# Antibody substitutions against a Gluconobacter histidine kinase domain

An arginine projects from a helix in the target site, its charged side chain a turn or two from a nonpolar patch of alanine, proline and leucine. The target is a Gluconobacter protein containing a signal transduction histidine kinase dimerisation/phosphoacceptor domain, and the binder is an antibody Fv. All structures and effects on binding here are computed predictions, not laboratory measurements.

Target: MPESSNSSPSVSATAPARRRSQDSGTFRHDLRNALAPALLCADILSTHSDEAVQQNAQTIIDALENALKLLKNSTSSR

Starting design and initial lead: VH: EVQLVESGGGLIQPGGSLRLSCVVSGFTFSGDLMSWIRQAPGKGLEWVSVIHEEPNTLYADSVKGRFTISRDSSQNTLYLQMNSLRAEDTAVYYCARNDGGLDAWGQGTLVTVSS VL: DIQMTQSPSPLSASVGDRVTITCQASQDISFFLNWYQQKPGKAPKLLIHDADDLEAGVPSRFSGSGSGTDFTFTISSLQPEDIATYYCQQHLRHPYTFGGGTKVEIK

Co-folded model of the target and the binder:
């Protein structure tokens, strides 16, 4: 029988929990993939003949790029 | 665990048609993007098409109007319908999953377009 | 379309050498660059996503760096099993585009 919860923790903390830095590449990967359909749809819209639609698509792409930059920079500083 | 298996390649004359299939196993089709990538013999990689769900598709200019990407979630299968084939379409065609990059690839199926 | 230019190609090196491949984008792609390895007769394999993030299971001798238009892929100590062609790929905008590839050979 494991006495683990009492003896490991750190003596101490058995932080079985993964730390964010340990999973940072996986988290960024998953988030990028979750947002990829939006980037695809914006790319589709950017081929539209209406210039207002094209501009809105570019705004969406820029916003998504900036969000992913913020995410990458915050996790990379760790 | 994750496997992608292409089929449907072969030898065809210019102007002909082929339908490629990519059977997916090891995960259920979800919100992932799926792509076709091709590689002419001895050459580099070229993106061909991407699908999330109909009608959210895009095509390389070189195949637009001739190729159609589609998927059947009930059969976990991705398709590429290729019409009006040209010699420059000769390549190994790969299907790939986009999960933060093209992180799973099939083995490829060869399409040869020759007189 | 965003063009990707790789150099050198080809590249010959000895086991244990540090190998460096560069990739240049025709416009700013931020960090939206992936690196793939393709061994002869096989499909490509994703090694690094988003410029510098190693995929799970990829040996630590592989690394990437750069942002904007200039990117670098490094093998810190070349091993015999690293014989392959390496491709960069931008994924900021469709059409996604690949570099022309760098074939790495062992002398």
């Amino acid at each position: 029988m494991p006495e683990s919860s009492n003896s490991s923790p750190s003596v101490s903390a058995t932080a079985p929990a993964r730390r964010r830095s340990q999973d940072s590449g996986t988290f960024r990967h998953d988030l990028r993939n979750a947002l990829a359909p939006a980037l695809l749809c914006a790319d589709i819209l950017s081929t539209h003949s209406d210039e207002a639609v094209q501009q809105n698509a570019q705004t969406i792409i820029d916003a998504l790029e900036n969000a992913l930059k913020l995410l990458k920079n915050s996790t990379s500083s760790r | 665990e994750v496997q992608l298996v292409e089929s449907g390649g072969g030898l065809i004359q210019p102007g002909g048609s082929l339908r490629l299939s990519c059977v997916v196993s090891g995960f259920t089709f979800s919100g992932d993007l799926m792509s076709w990538i091709r590689q002419a013999p001895g050459k580099g990689l070229e993106w061909v098409s991407v699908i999330h769900e109909e009608p959210n598709t895009l095509y390389a200019d070189s195949v637009k109007g001739r190729f159609t990407i589609s998927r059947d979630s009930s059969q976990n299968t991705l398709y590429l319908q290729m019409n009006s084939l040209r010699a420059e379409d000769t390549a190994v065609y790969y299907c790939a999953r986009n999960d933060g990059g093209l992180d799973a690839w099939g083995q490829g199926t060869l399409v040869t377009v020759s007189s | 379309d965003i063009q990707m230019t790789q150099s050198p190609s080809p590249l010959s090196a000895s086991v244990g050498d540090r190998v460096t491949i560069t990739c240049q984008a025709s416009q700013d792609i931020s960090f939206f660059l992936n690196w793939y390895q393709q061994k002869p007769g096989k499909a490509p394999k994703l090694l690094i996503h988003d410029a510098d993030d190693l995929e799970a299971g990829v040996p630590s001798r592989f690394s990437g760096s750069g942002s904007g238009t200039d990117f670098t892929f490094t093998i810190s100590s070349l091993q015999p099993e690293d014989i392959a062609t390496y491709y960069c790929q931008q994924h900021l905008r469709h059409p996604y585009t690949f570099g022309g590839g760098t074939k790495v050979e062992i002398k």

Binder residues are marked VH or VL, and unmarked residues belong to the target. Numbering runs sequentially along each chain.

## Trial 1: VH Leu33Phe, VL Ser30Ile

VH Leu33 rests on Ala36, Pro37 and Leu40, while VL Ser30 grazes Glu65 and Lys69. Predicted affinity rises, and both substitutions are kept. In a shifted pose, phenylalanine covers the same patch and isoleucine lies against Leu68, Lys69 and Lys72. Either may help by burying more nonpolar surface, which includes the lysines' hydrocarbon stems.

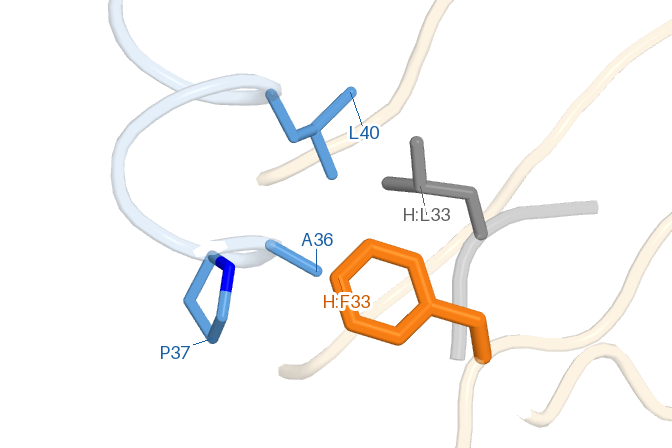
VH Leu33Phe, with the old side chain gray, the new one orange, and target Ala36, Pro37 and Leu40 blue. Dashes in these pictures mark polar contacts in a single prediction; a bond that most other predictions lack is treated as absent in the text.

## Trial 2: VH Gly31Phe, VL Arg93Tyr

VH Gly31 has no stable contact, whereas VL Arg93 forms salt bridges with Asp43 and Glu65 and touches Ile61. The variant ranks far worse than the current lead. Phenylalanine finds no partner, tyrosine only hydrogen-bonds to Glu65, and the binder moves. Losing the positive charge between the acids is the likely cause.

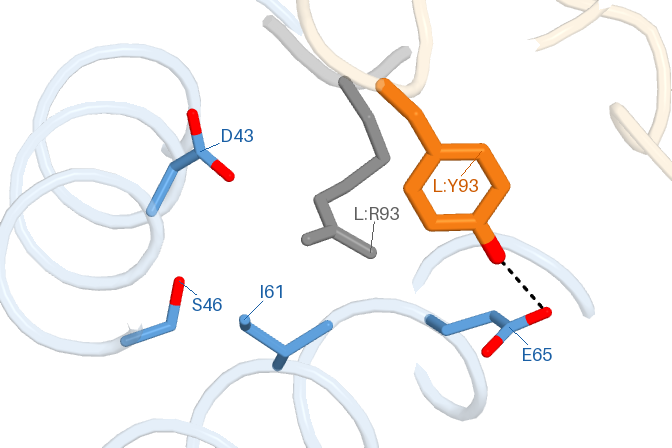
VL Arg93Tyr with target Asp43, Ser46, Ile61 and Glu65.

## Trial 3: VL Phe32Tyr, VL His94Tyr

VL Phe32 contacts Arg32 and Leu68; VL His94 sits against Leu40 and Asp43, hydrogen-bonding to the latter. The pair is predicted to be deleterious. The pose changes, and although VL Tyr32 keeps the same partners, VL Tyr94 loses the side-chain bond and packing with Asp43, which may explain the decline.

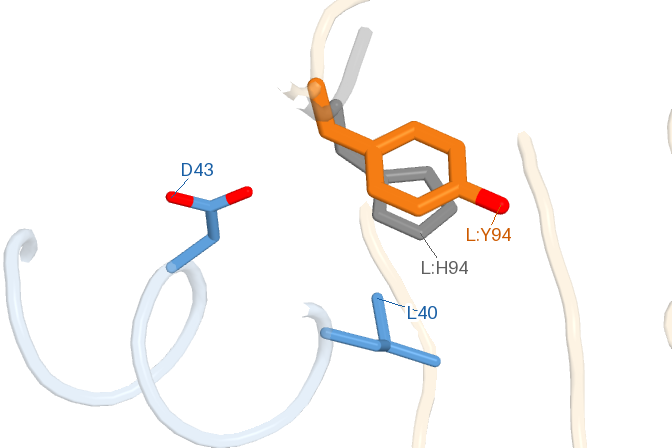
VL His94Tyr beside target Leu40 and Asp43.

## Trial 4: VH Val50Leu, VL Phe32Tyr

VH Val50 only brushes Leu40, and VL Phe32 lies on Arg32 and Leu68. Predicted affinity falls. Leucine reaches Leu40 and tyrosine bonds to the Leu68 backbone, but the binder shifts, separating VL Phe31 and VL Asp52 from Arg28. The added bulk may cost more elsewhere than it gains locally.

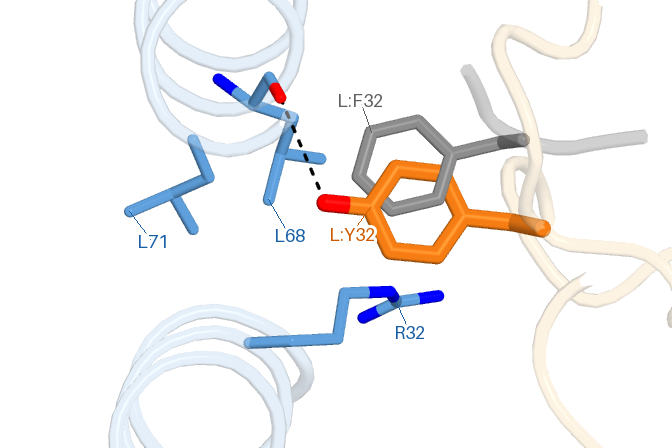
VL Phe32Tyr with target Arg32, Leu68 and Leu71.

## Trial 5: VL Asp28Trp, VL Leu92Arg

VL Asp28 scarcely reaches Lys69, while VL Leu92 leans on Glu65. This design is predicted to bind more weakly. Tryptophan makes no lasting contact, and arginine forms a salt bridge with Glu65. The accompanying movement pulls VH Phe33 off Ala36, VH His52 off Pro37 and VH Leu58 off Leu40, probably outweighing the new bridge.

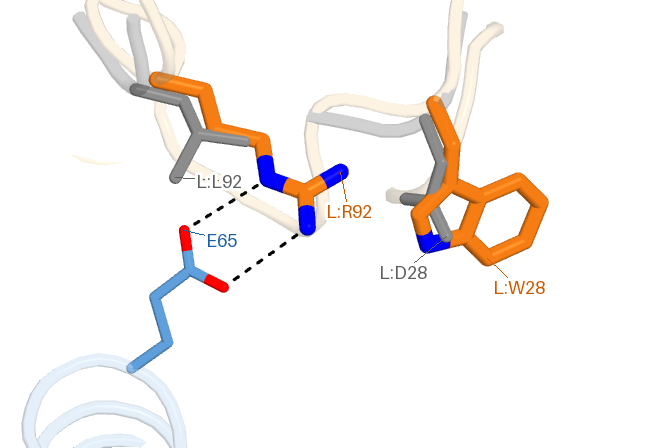
VL Leu92Arg and VL Asp28Trp with target Glu65, the old binder overlaid on the new pose.

## Trial 6: VH Asn56Ser, VL His94Val

VH Asn56 touches Ile44, and VL His94 engages Leu40 and Asp43. The result ranks worse. Serine meets Leu40 instead, and valine retains only the backbone bond to Asp43. As with tyrosine at VL 94, the missing histidine side-chain bond is a plausible cost.

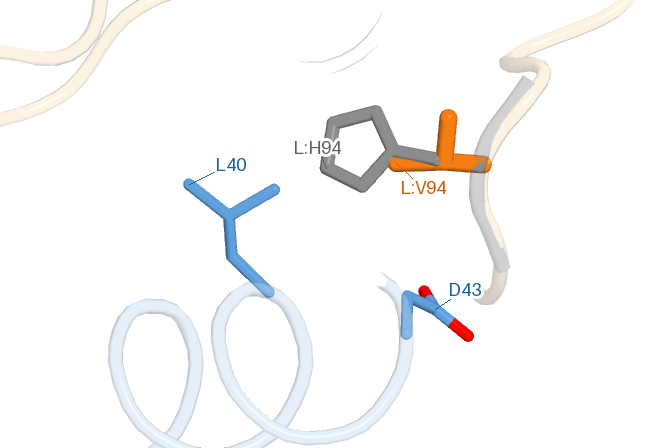
VL His94Val beside target Leu40 and Asp43.

## Trial 7: VH Phe33Trp, VL Asp52Glu

VH Phe33 covers Ala36, Pro37 and Leu40, while VL Asp52 pairs with Arg28. Enlarging both is predicted to be deleterious. Tryptophan covers the same residues, and glutamate keeps Arg28 while adding a bridge to Arg78. The contacts do not explain this result.

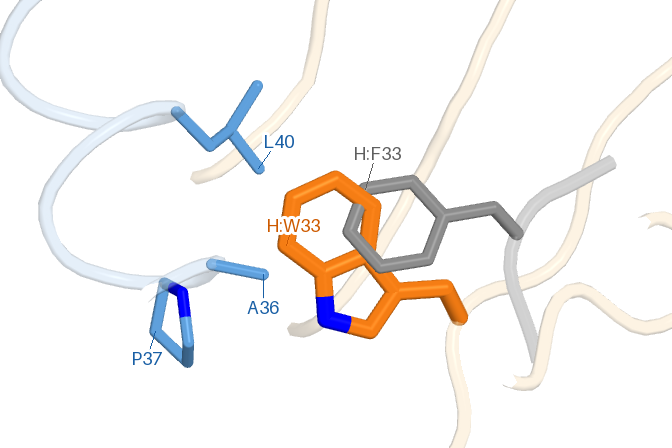
VH Phe33Trp with target Ala36, Pro37 and Leu40.

## Trial 8: VH Gly31Asp, VL His91Asp

VH Gly31 lacks a steady partner; VL His91 lies against Arg32 and hydrogen-bonds to it. The variant is predicted to bind more tightly and becomes the current lead. VL Asp91 forms a salt bridge with Arg32, and VL Asp28 gains one with Lys69. Charge pairing is the likeliest benefit, though VH Asp31 could contribute without stable contact.

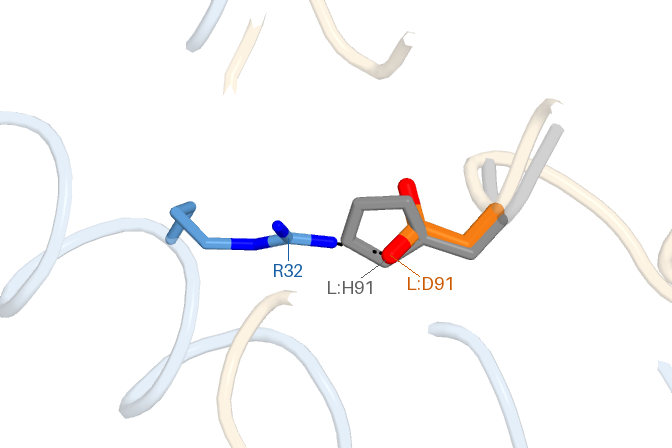
VL His91Asp beside target Arg32.

## Trial 9: VH Phe27Tyr, VH Gly101Glu

VH Phe27 makes no persistent contact, and VH Gly101 skims Arg32. Predicted affinity falls. Tyrosine and glutamate merely graze Arg18 and His29, respectively, while VH Asp99 and VH Gly100 lose their bonds to Asn33. Replacing the flexible glycine may disturb this CDR-H3 loop.

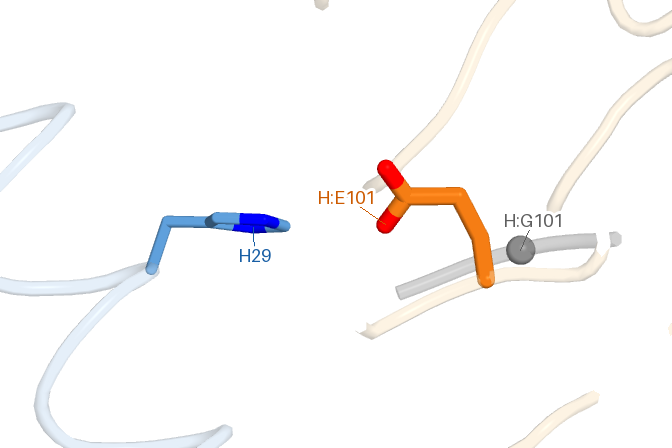
VH Gly101Glu with target His29, the old binder overlaid on the new pose.

## Trial 10: VH Gly26Glu, VH Val50Leu

VH Gly26 has no regular partner, and VH Val50 just reaches Leu40. The design ranks worse. Glutamate stays unengaged, while leucine settles against Leu40. No lost contact accounts for the outcome, although this leucine also accompanies the decline in trial 4.

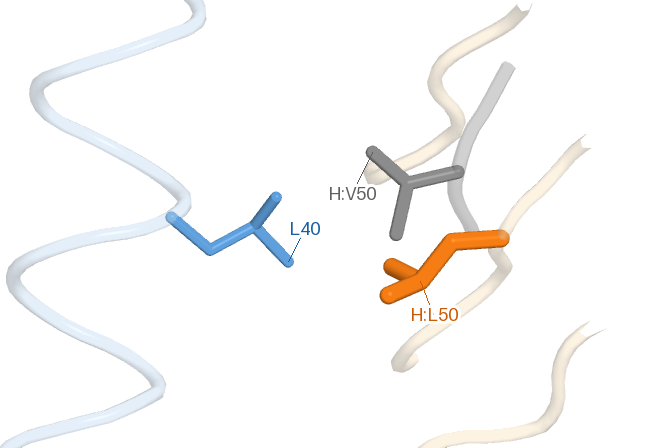
VH Val50Leu beside target Leu40.

## Trial 11: VH Arg97Pro, VL Phe31Tyr

VH Arg97 has no stable target contact, whereas VL Phe31 touches Arg28, Arg32 and Leu71. Together the substitutions are predicted to be deleterious. In an altered pose, proline meets Arg18, tyrosine contacts Arg28 and Lys72, and VH Gly100 releases Asn33. Proline may distort the base of CDR-H3, but its effect cannot be separated from the tyrosine's.

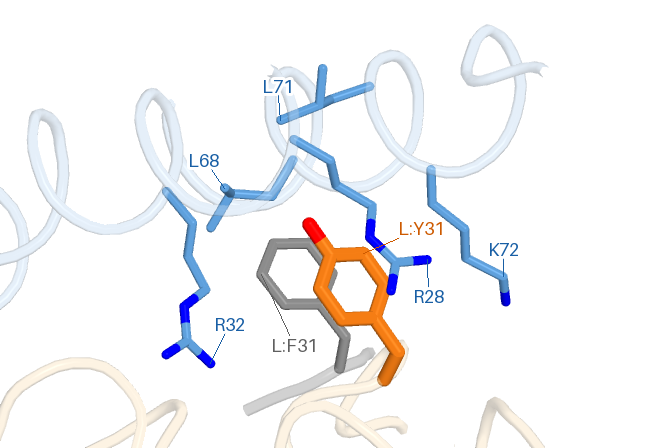
VL Phe31Tyr with target Arg28, Arg32, Leu68, Leu71 and Lys72.

## Trial 12: VH Leu58Phe, VL Phe32Leu

VH Leu58 contacts Leu40, Asp43 and Ile44, and VL Phe32 contacts Arg32 and Leu68. Predicted affinity rises, so both substitutions join the current lead. VH Phe58 lies farther along the helix, on Asp43, Ile44 and Thr47. VL Leu32 keeps the same partners, and its smaller size may make room for VL Phe31, which now reaches Leu68. Either adjustment could supply the gain.

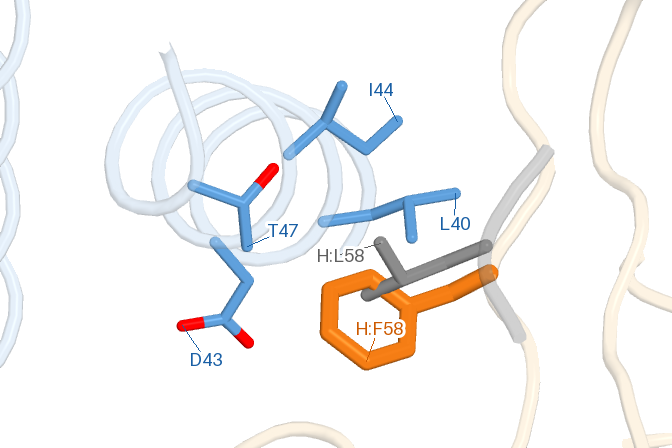
VH Leu58Phe with target Leu40, Asp43, Ile44 and Thr47.

## Trial 13: VH Gly101Leu, VL Leu92Asn

VH Gly101 lightly touches Arg32, while VL Leu92 rests on Glu65. The variant is predicted to bind more weakly. Leucine presses against Arg32 and asparagine hydrogen-bonds to Glu65, but the binder repositions. As in trial 5, VH packing on Ala36 and Pro37 suffers, probably offsetting the new contacts.

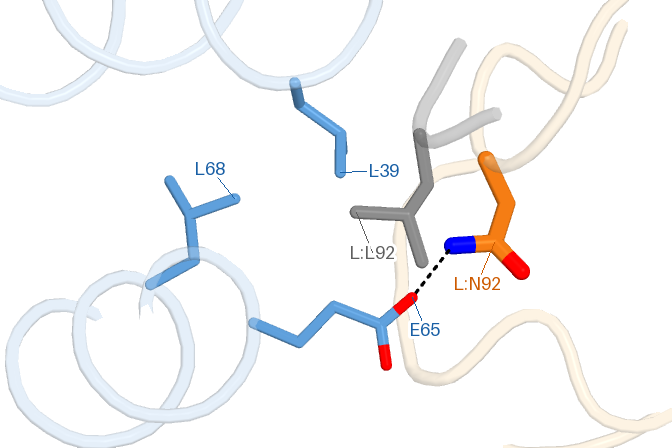
VL Leu92Asn with target Leu39, Glu65 and Leu68.

## Trial 14: VH Gly100His, VL Ile30Val

The VH Gly100 backbone bonds to Asn33, and VL Ile30 spans Glu65, Leu68, Lys69 and Lys72. This combination ranks worse. Histidine bonds to His29 and contacts Arg32 and Asn33, but VH Asp99 loses its bonds to His29 and Asn33. Valine reaches only Leu68 and Lys69. Either loop crowding or reduced coverage could be responsible.

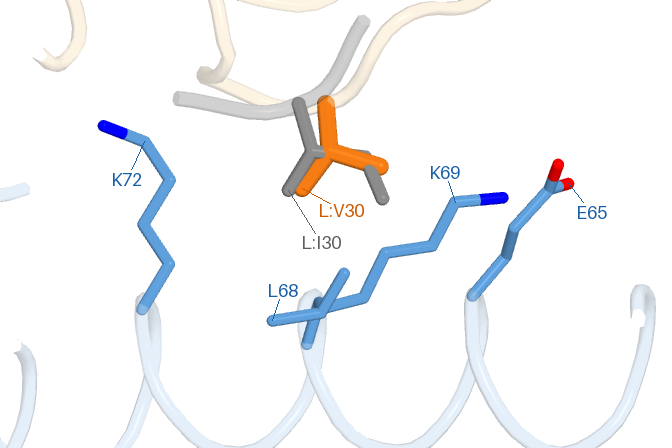
VL Ile30Val with target Glu65, Leu68, Lys69 and Lys72.

## Trial 15: VL Leu32Tyr, VL Asp91Arg

VL Leu32 touches Arg32 and Leu68, and VL Asp91 pairs with Arg32. Predicted affinity falls. Tyrosine keeps the leucine's partners, but VL Arg91 puts a positive charge beside Arg32 and the pose changes. Repulsion in place of a salt bridge is a likely cause, though the tyrosine may also contribute.

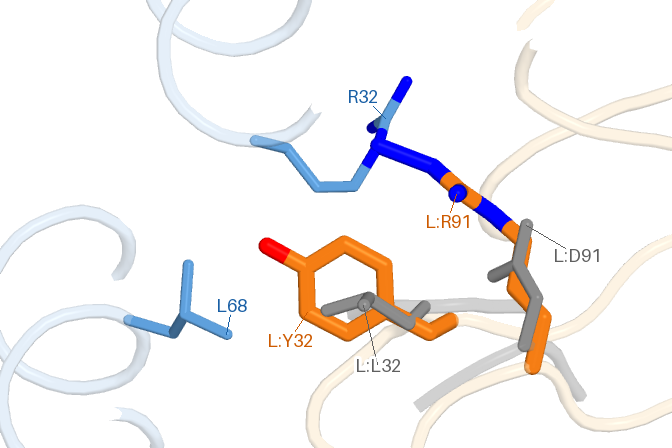
VL Leu32Tyr and VL Asp91Arg with target Arg32 and Leu68.

## Trial 16: VH Asp99Leu, VL His49Gly

VH Asp99 bonds to Asn33 and, through its backbone, to His29; the framework residue VL His49 also bonds to His29. The pair is predicted to be about neutral, and the current lead stays. Leucine preserves only the backbone bond, and glycine loses contact. The old side chains may be dispensable, unless opposing effects cancel.

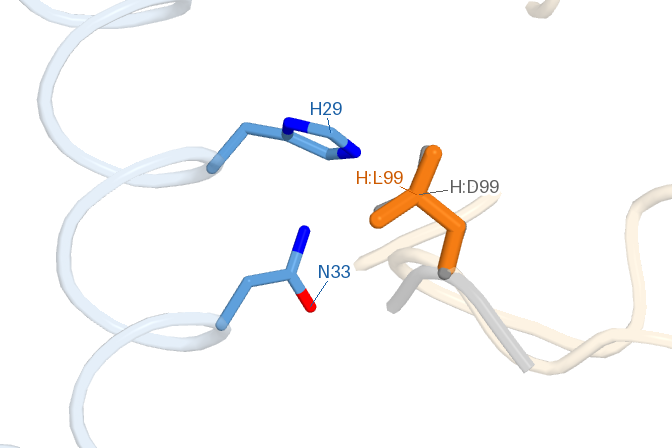
VH Asp99Leu beside target His29 and Asn33.

## Trial 17: VH Phe33Tyr, VH Gly100Tyr

VH Phe33 sits on Ala36, Pro37 and Leu40, while VH Gly100 bonds to Asn33. The design is predicted to bind more weakly. With the binder displaced, VH Tyr33 retains only Leu40, and VH Tyr100 engages His29 and Asn33 as VH Asp99 lets go of them. A hydroxyl may suit the nonpolar patch poorly, or the added ring may crowd CDR-H3.

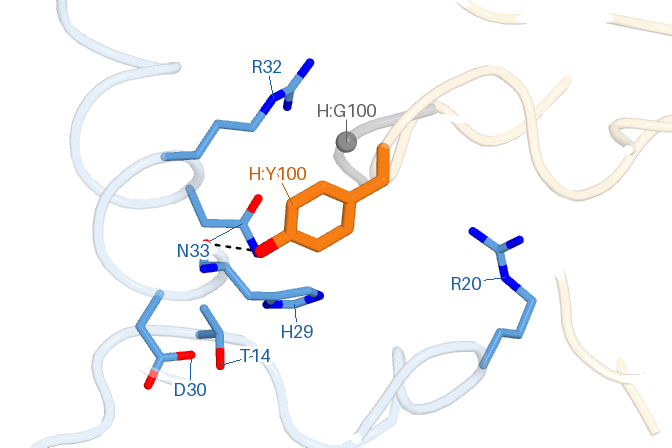
VH Gly100Tyr with target residues including His29, Arg32 and Asn33.

## The resulting design

The overall best design comes from trial 12 and ranks far better than the start, with a confidently predicted interface. It carries VH Gly31Asp, VH Leu33Phe, VH Leu58Phe, VL Ser30Ile, VL Phe32Leu and VL His91Asp.

Final design: VH: EVQLVESGGGLIQPGGSLRLSCVVSGFTFSDDFMSWIRQAPGKGLEWVSVIHEEPNTFYADSVKGRFTISRDSSQNTLYLQMNSLRAEDTAVYYCARNDGGLDAWGQGTLVTVSS VL: DIQMTQSPSPLSASVGDRVTITCQASQDIIFLLNWYQQKPGKAPKLLIHDADDLEAGVPSRFSGSGSGTDFTFTISSLQPEDIATYYCQQDLRHPYTFGGGTKVEIK

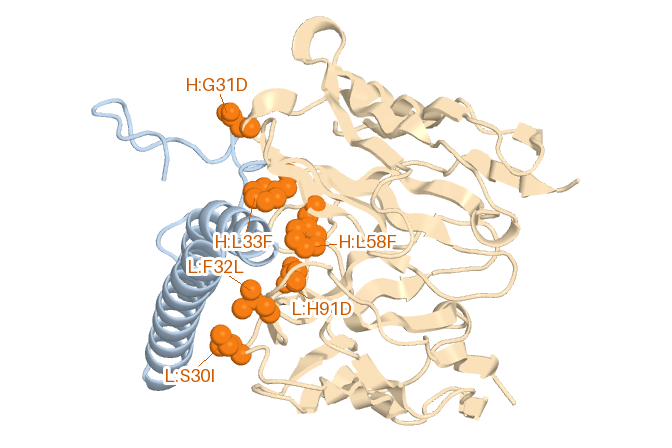
The final complex, with the target pale blue, the binder pale orange and side chains that differ from the start as orange spheres.

## What this target wants

Because substitutions come in pairs, preferences at single positions remain inferences. The predictions favor nonpolar coverage of the helices: phenylalanine at VH 33 over Ala36, Pro37 and Leu40, phenylalanine at VH 58 along Ile44, and VL Ile30, VL Phe31 and VL Leu32 around Leu68.

They also favor matched polar partners. VL Asp50 and VL Asp91 pair with Arg32, and VL Asp52 and VL Asp53 with Arg28. VL Arg93 bridges Asp43 and Glu65, flanked by VL Leu92 against Glu65 and VL His94 bonded to Asp43.

The predictions argue most strongly against the pair that removes VL Arg93. They also disfavor designs with positive charge at VL 91, tyrosine at VL 32, tyrosine or tryptophan at VH 33, leucine at VH 50, or large side chains replacing the glycines at VH 100 and 101. A new contact is best judged by what the rest of the interface gives up for it.